The starting design is a 64-residue minibinder that lays two helices against its target, bacterial anthranilate/aminodeoxychorismate synthase component II.

Target sequence: MILMIDNYDSFTYNLVDYLGKISSHSIEVYRHDEITLDDIDHKKPDYIVISPGPKRPADAGISKAVIRKFGPTIPLLGVCLGHQAIAEEFGGKIINAKNLMHGKTSLINHKEHPLFKGLSNPFVATRYHSLVVDPSCVPDSLDVIAHSDDDQEIMGLAHREYPIYGVQFHPESICSPEGIPLLKNFLNLSR

Starting binder: NEREILEYLIEIVREIQKEVIKEIKKLKEKEKNEEIEKEILKYKIILEYLYFIEFILYELEDKV

Computed backbone of the complex, before any changes:
Amino acid sequence: MILMIDNYDSFTYNLVDYLGKISSHSIEVYRHDEITLDDIDHKKPDYIVISPGPKRPADAGISKAVIRKFGPTIPLLGVCLGHQAIAEEFGGKIINAKNLMHGKTSLINHKEHPLFKGLSNPFVATRYHSLVVDPSCVPDSLDVIAHSDDDQEIMGLAHREYPIYGVQFHPESICSPEGIPLLKNFLNLSR
Amino acid sequence: NEREILEYLIEIVREIQKEVIKEIKKLKEKEKNEEIEKEILKYKIILEYLYFIEFILYELEDKV
């Protein structure tokens, strides 16, 4: 079962649609204020996905608590806001991006991390964000695994020990042609 | 006021997104052919524009 924490984001439909195409696991979607840590513990999900969303990680409800409690043992992917929540939970800082990205694509340079296995280097992905992870304040527990080619913002994070991955861009956008392969890699990385 | 207007506009955009998603789901229930797939793509493009509009409205709300 794939558990989706929905941060009240319109892109959640695209994520659910893509994951449904590539996985035989059932997908359960809960808003970040409609589920508790105990509920998640009882459901015993095989994967957790933290959706995009508006505003900042502090406005993402239970998302940071989910990352802290379940990320060490359950494969977890954070997208956009979810990526930022991962960074902040492990001690990173979220700052204004150099450029406001309002649905433009960028070339994403990556470090050949297994999450990007079989993807071009660089690859094209859609960005919708005004906030990024502060590159001067990345916690020692997180590896930076991707950057945008144009403005050199952090686009990907992986926890050094735990099966926790984050991407700032939107693999679920129709303008991100390698989004489905990336999501397949996530599902395969943690078995 | 300005915040109330922006919140109302966001709600309208989200309701339109829901209707577009309903149309996509109806089309996915039909027998697949080139014309149906082309129509689904048209709605997915519209949906992407609606996500863009929603993002802009949230950015404006943050400045109010």
């Amino acid at each position: 079962m794939i558990l989706m924490i929905d941060n009240y984001d319109s892109f959640t439909y695209n994520l659910v649609d893509y994951l449904g195409k590539i996985s035989s696991h059932s997908i359960e979607v809960y808003r970040h204020d409609e589920i508790t840590l105990d509920d998640i513990d009882h459901k015993k999900p095989d994967y957790i996905v933290i959706s995009p969303g508006p505003k900042r990680p502090a406005d993402a409800g239970i998302s940071k608590a989910v990352i802290r409690k379940f990320g060490p043992t359950i494969p977890l992917l954070g997208v956009c806001l979810g990526h930022q929540a991962i960074a902040e939970e492990f001690g990173g800082k979220i700052i204004n991006a150099k450029n406001l990205m309002h649905g433009k694509t960028s070339l994403i340079n990556h470090k050949e991390h297994p999450l990007f296995k079989g993807l071009s280097n660089p690859f094209v992905a859609t960005r919708y964000h005004s906030l990024v992870v502060d590159p001067s304040c990345v916690p020692d527990s997180l590896d930076v695994i991707a950057h945008s080619d144009d403005d050199q913002e952090i686009m990907g994070l992986a926890h050094r020990e735990y099966p926790i991955y984050g991407v700032q861009f939107h693999p679920e956008s129709i303008c991100s042609p390698e989004g489905i392969p990336l999501l397949k890699n996530f599902l395969n990385l943690s078995r | 006021n300005e915040r109330e207007i922006l919140e109302y506009l966001i709600e309208i955009v989200r309701e339109i997104q829901k209707e577009v998603i309903k149309e996509i789901k109806k089309l996915k229930e039909k027998e697949k052919n080139e014309e149906i797939e082309k129509e689904i793509l048209k709605y997915k493009i519209i949906l992407e524009y609606l996500y863009f509009i929603e993002f802009i409205l949230y950015e404006l709300e943050d400045k109010v």

Helix 1 runs past target Y8, S10, Y13 and D17. Helix 2 supplies most of the interface: its K44 and E48 sit by target I174, its Y51 lies against target S10 and F11, and its F52 and F55 cover target H102 and Y128. All structures and binding changes described here are computational predictions rather than experimental observations.

## Variant 1: R14A

Binder R14, on helix 1, hydrogen-bonds to the backbone of target Y8. Cutting it back to alanine is predicted to be neutral. A14 makes no lasting contact, so that bond probably contributes little. The starting design remains the current lead.

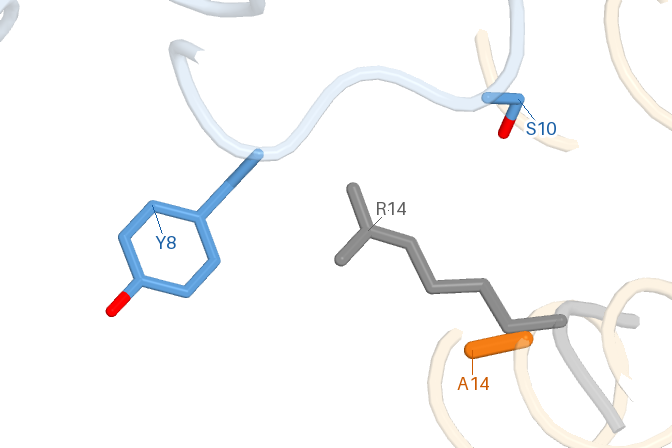
R14A near target Y8 and S10, with the old side chain in gray, the new one in orange and target residues in blue. Only one of the repeated predictions is pictured each time, with dashes for its possible hydrogen bonds; the discussion ignores those that don't recur across predictions.

## Variant 2: F52V

On helix 2, F52 rests against target H102 and Y128. With valine here, the variant ranks about level with the current lead and is not kept. V52 retains only the Y128 contact, while binder Y51 now also reaches that ring, perhaps offsetting the loss.

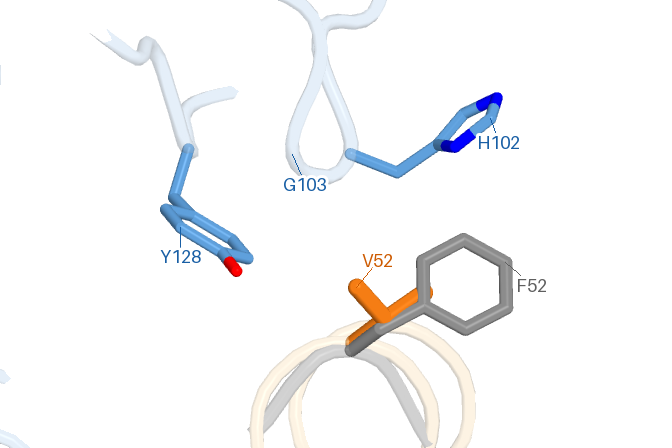
F52V beside target H102, G103 and Y128.

## Variant 3: F55I

Binder F55 spreads across target L100, M101, H102, Y128 and H129. Isoleucine in its place is predicted to be deleterious, and phenylalanine stays. The complex cannot be placed reliably, so there are no new contacts from which to read a cause.

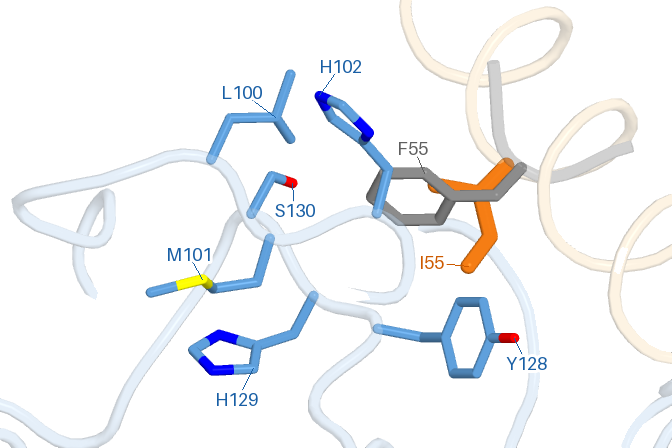
F55I among target L100, M101, H102, Y128 and H129.

## Variant 4: I45M

Binder I45 only grazes target I174. Mutating it to methionine leaves predicted binding essentially unchanged. M45 settles onto I174, binder L47 meets target Y13, and binder Y51 hydrogen-bonds to target N14. These additions apparently bring little net benefit, and the mutation is left behind.

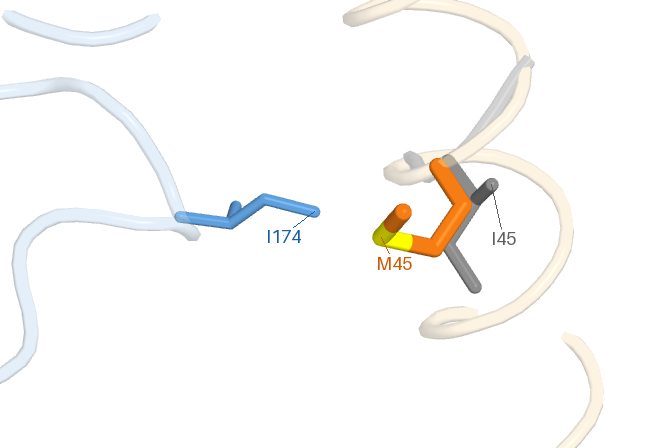
I45M next to target I174.

## Variant 5: Y51H

Binder Y51 lies against target S10 and F11 and hydrogen-bonds to the S10 backbone. Histidine is predicted to be neutral and is not adopted. H51 bonds to S10 and contacts target F11 and Y128. Binder E48 gains a bond to the target I174 backbone, but binder Q17 loses its bond to S10 and binder F55 leaves target M101. The gains and losses may simply cancel.

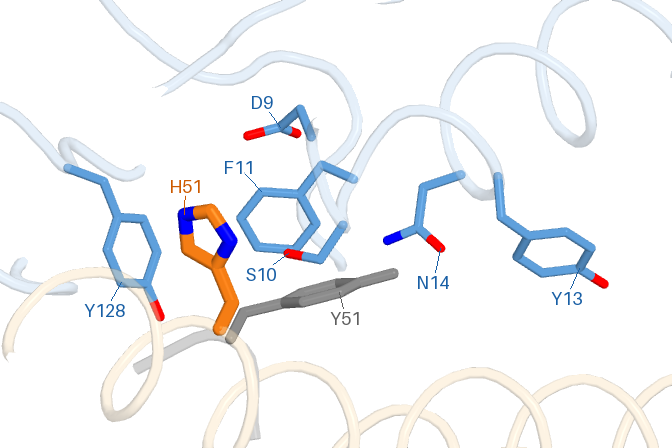
Y51H with target S10, F11 and Y128.

## Variant 6: Y51F

This mutation removes the hydroxyl from binder Y51, the residue bonded to the target S10 backbone. The ranking hardly moves, and tyrosine stays. F51 still lies on target S10 and F11, and binder L47 picks up target Y13. In this arrangement the ring seems to matter more than the hydrogen bond.

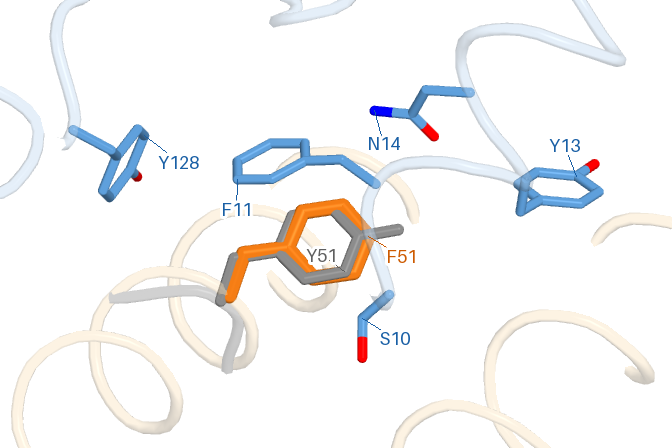
Y51F with target S10, F11 and Y13.

## Variant 7: F52G

Glycine removes the whole side chain of binder F52 from its place against target H102 and Y128. The variant is expected to be a stronger binder and becomes the current lead.

G52 scarcely reaches either residue, but its neighbours rearrange. Binder E48 now presses against target S173 and bonds to the I174 backbone, while binder Y51 trades its bond to the target S10 backbone for one to D9. Glycine usually costs helix stability, so the likely compensation is room for helix 2 to seat differently. Valine, which was neutral, may still be too bulky to allow this.

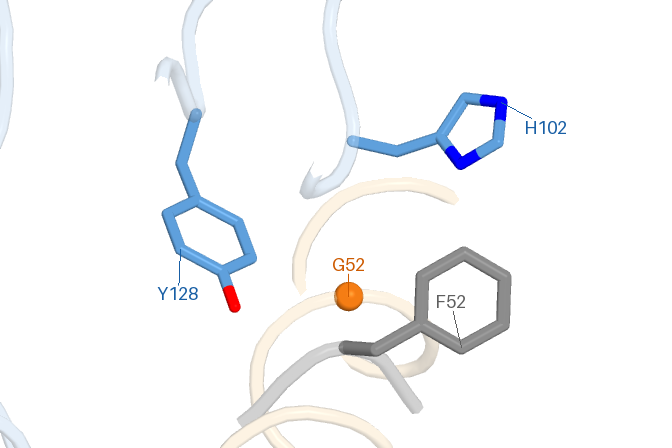
F52G beside target H102 and Y128.

## Variant 8: K44R

Binder K44 touches target I174 and forms a salt bridge with target D17, but also lies near the positive charge of target K21. With arginine, predicted binding is stronger, and K44R joins F52G in the current lead.

R44 keeps the I174 contact and exchanges both charge interactions for a hydrogen bond to the backbone of target E172. Its longer reach and guanidinium group plausibly suit a backbone carbonyl while easing repulsion from K21. Elsewhere, binder I21 meets target S10 and binder L47 meets target F11, although binder F55 leaves target L100 and binder E59 loses its bond to target S130.

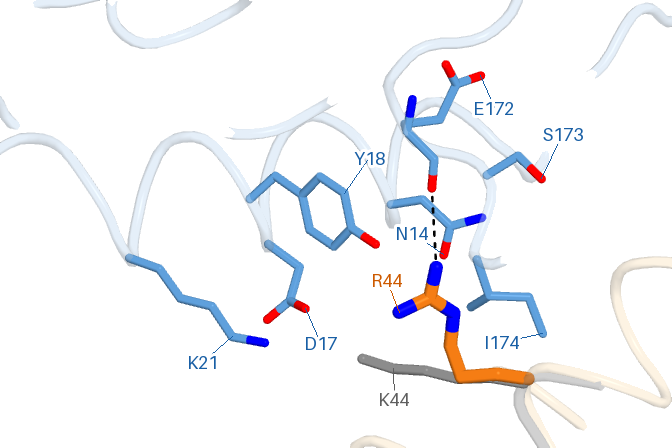
K44R among target D17, K21, E172 and I174.

## Variant 9: R44E

This mutation reverses the charge of binder R44, which bonds to the target E172 backbone and touches I174. It is predicted to be strongly deleterious and is discarded. E44 still touches I174, but a carboxylate cannot donate the backbone bond and is probably repelled by target D17 and E172. Helix 1 also loses packing against target S10 and Y13, which new hydrogen bonds to S10 evidently do not make up for.

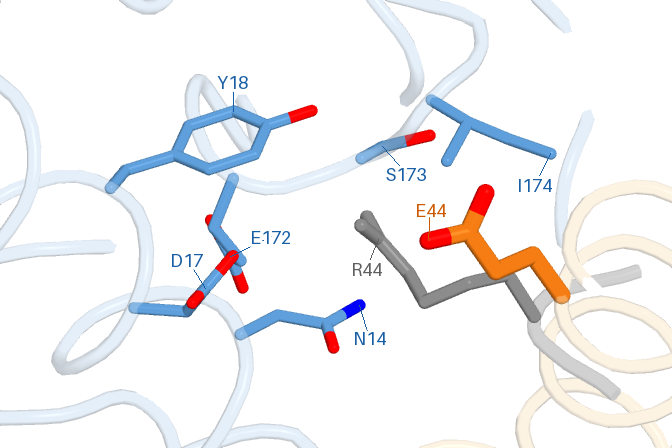
R44E among target D17, E172 and I174.

## Variant 10: Y51L

In the current lead, Y51 hydrogen-bonds to target D9 and nestles among D9, F11, Y128 and H170. The leucine variant ranks far lower, so tyrosine is retained. L51 holds F11 and Y128 but loses D9 and H170, suggesting that a shorter, nonpolar side chain cannot span this site. Binder R44 also gives up its bond to target E172 and lies near target D17 and K21 instead.

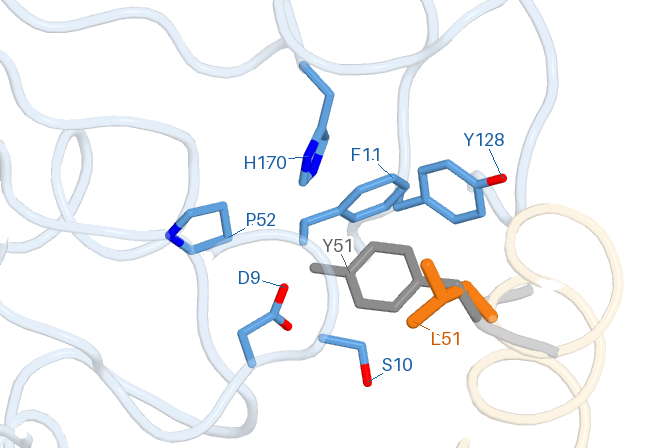
Y51L with target D9, F11, Y128 and H170.

## Variant 11: F55V

Binder F55 by now contacts only target Y128 and H129. Valine is predicted to be beneficial, making the current lead F52G/K44R/F55V. V55 keeps both partners, and binder Y58 gains contact with target K55.

Perhaps the large ring has become unnecessary and a compact side chain fits more easily. The chemically similar isoleucine ranked lower, but in the starting design, where F55 covered a broader patch. Either the background or the size could account for the difference.

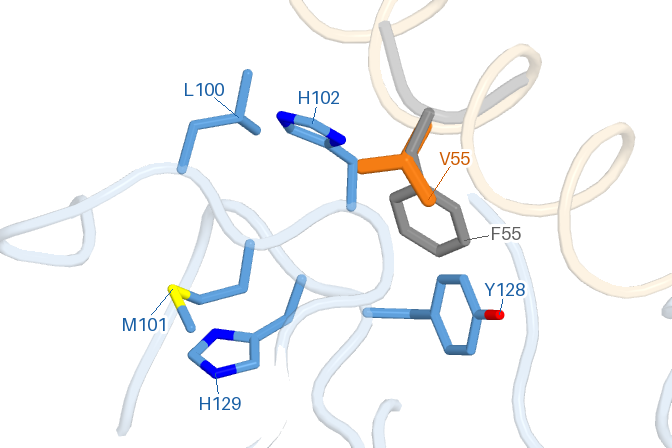
F55V near target H102, Y128 and H129.

## Variant 12: E59V

Binder E59 leans on target L100 and, in the current lead, again hydrogen-bonds to target S130. Valine makes no appreciable difference to predicted binding and is not carried forward. V59 keeps only the L100 contact, so the bond looks dispensable.

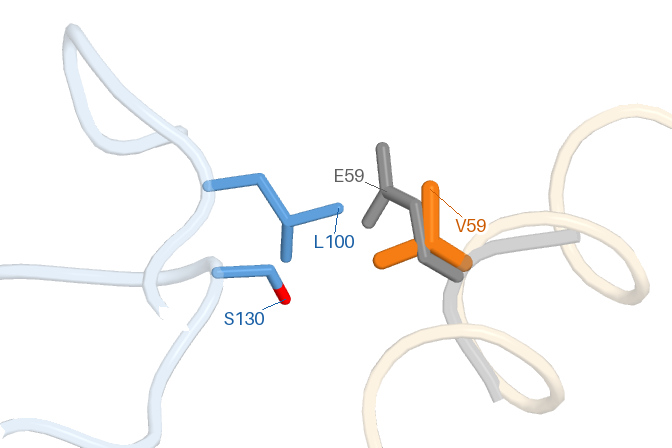
E59V beside target L100 and S130.

## Variant 13: E61Y

Binder E61 just brushes target K55. Tyrosine here is predicted to be neutral, leaving the current lead unchanged. Y61 finds no stable partner, probably because the position lies at the margin of the interface.

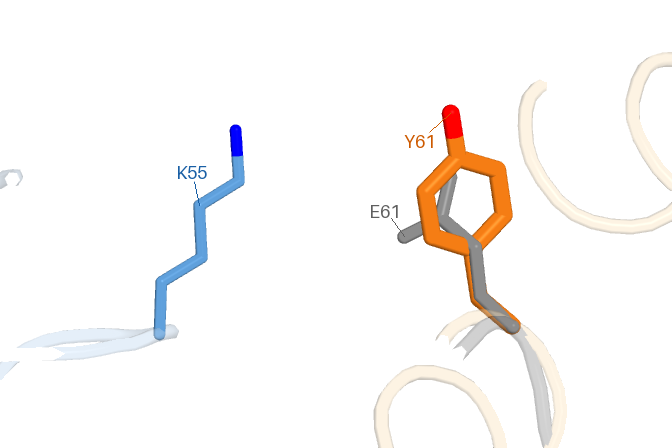
E61Y near target K55.

## Variant 14: Y58Q

Binder Y58 rests on P54 and K55 in a target loop. The glutamine variant is expected to bind about as well and is set aside. Q58 touches only P54, which suggests that neither the ring nor its contact with K55 is essential.

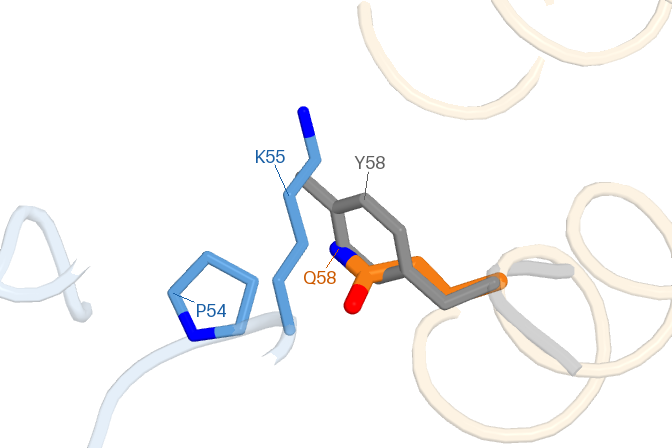
Y58Q against target P54 and K55.

## Variant 15: Y51L

Leucine again replaces binder Y51, now with F55V present, where the tyrosine still bonds to target D9 and contacts F11, Y128 and H170. Predicted binding is much weaker, and the mutation is dropped. As before, L51 keeps only F11 and Y128. This time binder R44 gains a bond to target Y18, and binder K28 loses one to target Y13. Since these side effects vary between the leucine variants, the shared loss of D9 and H170 is the likelier cause.

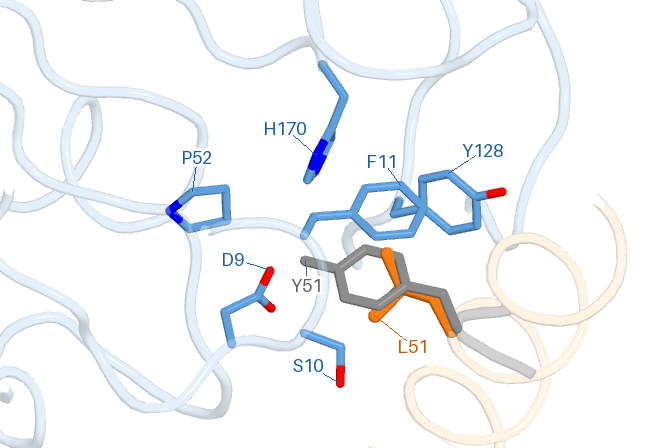
Y51L among target D9, F11, Y128 and H170.

## Variant 16: Y58E

This mutation puts a negative charge where binder Y58 meets target P54 and K55. It ranks alongside the current lead and is not taken up. E58 contacts P54 but forms no salt bridge with K55. As with glutamine, the position seems tolerant, perhaps because it is partly exposed to solvent.

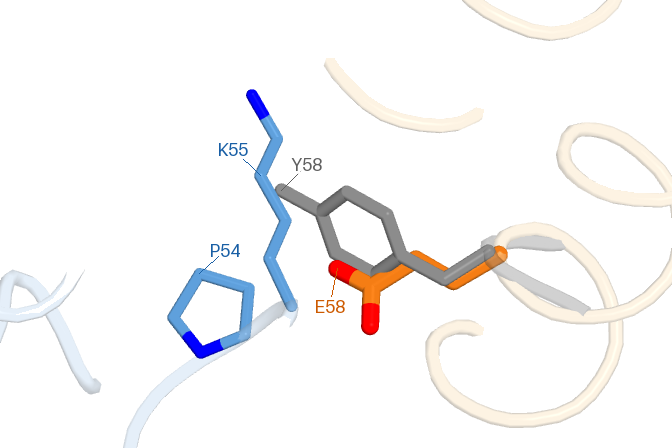
Y58E against target P54 and K55.

## Variant 17: R44K

Binder R44, bonded to the target E172 backbone and touching I174, reverts to lysine. The result is expected to be a weaker binder, so arginine stays. K44 keeps I174 but loses the backbone bond and sits near target K21 again, without recovering its salt bridge to target D17. Positive charge alone apparently does not reproduce what arginine does.

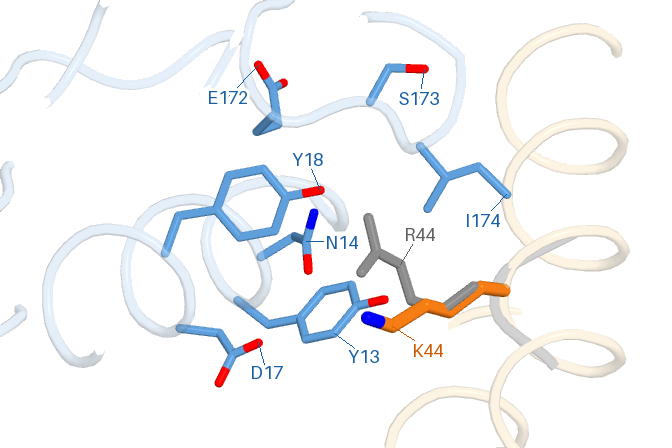
R44K with target D17, E172 and I174.

## Variant 18: R44A

Alanine strips binder R44 of both its charge and the group that bonds to the target E172 backbone. Predicted binding is far weaker, and the variant is rejected. A44 still touches target I174, and binder L47 gains target Y13, but binder K25 and K28 lose their hold on that tyrosine. Every residue tried at position 44 touches I174, so the differences probably come from the end of the side chain, where guanidinium does best and an amine is a partial substitute.

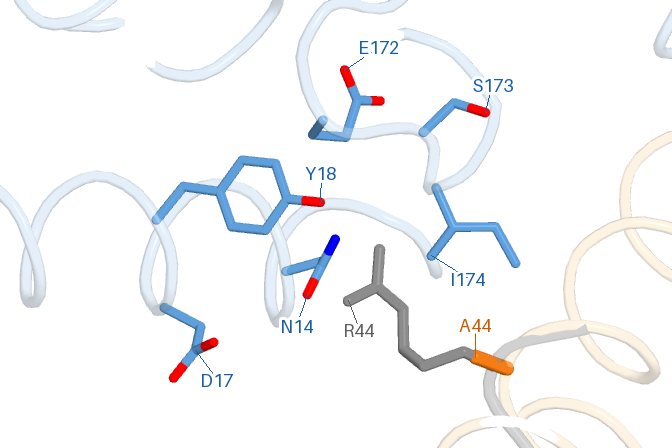
R44A with target D17, E172 and I174.

## The resulting design

The best design carries F52G/K44R/F55V. It ranks far higher than the start, and its interface is modelled with confidence.

Final binder: NEREILEYLIEIVREIQKEVIKEIKKLKEKEKNEEIEKEILKYRIILEYLYGIEVILYELEDKV

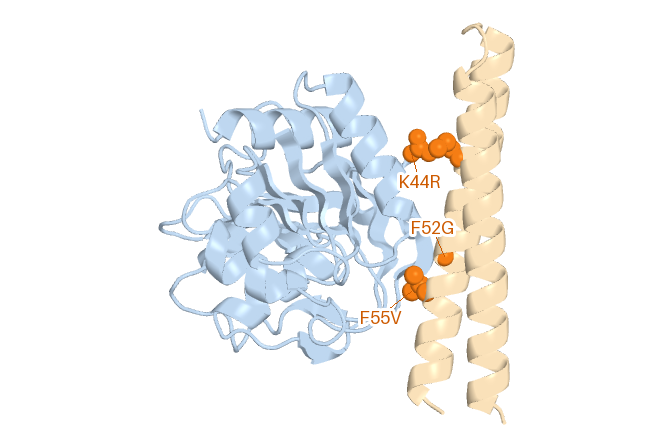
The whole final complex, with the target in pale blue, the binder in pale orange and side chains that differ from the start as orange spheres.

## What this target wants

The predictions favor a binder anchored through positions 44 and 51 of helix 2. Position 44 does best with arginine, which reaches the target E172 backbone while resting on I174. Position 51 favors tyrosine, which bonds to target D9 and sits among F11, Y128 and H170. Histidine and phenylalanine are tolerated there in the starting design but are untested after F52G. Between these anchors, binder E48 hydrogen-bonds to target Y128, S173 and I174, while Q17, I21, I24, K25 and K28 of helix 1 cover target S10, Y13 and D17. These supporting residues are never mutated, so their importance is inferred from contacts alone.

Facing target H102, Y128 and H129, the predictions favor small side chains: glycine at binder position 52 and, with F52G/K44R in place, valine at 55. Binder positions 14, 45, 58, 59 and 61 accept the substitutions tried without predicted gain. The choices to avoid are glutamate or alanine at 44 and leucine at 51, followed by lysine at 44 and, at least in the starting background, isoleucine at 55.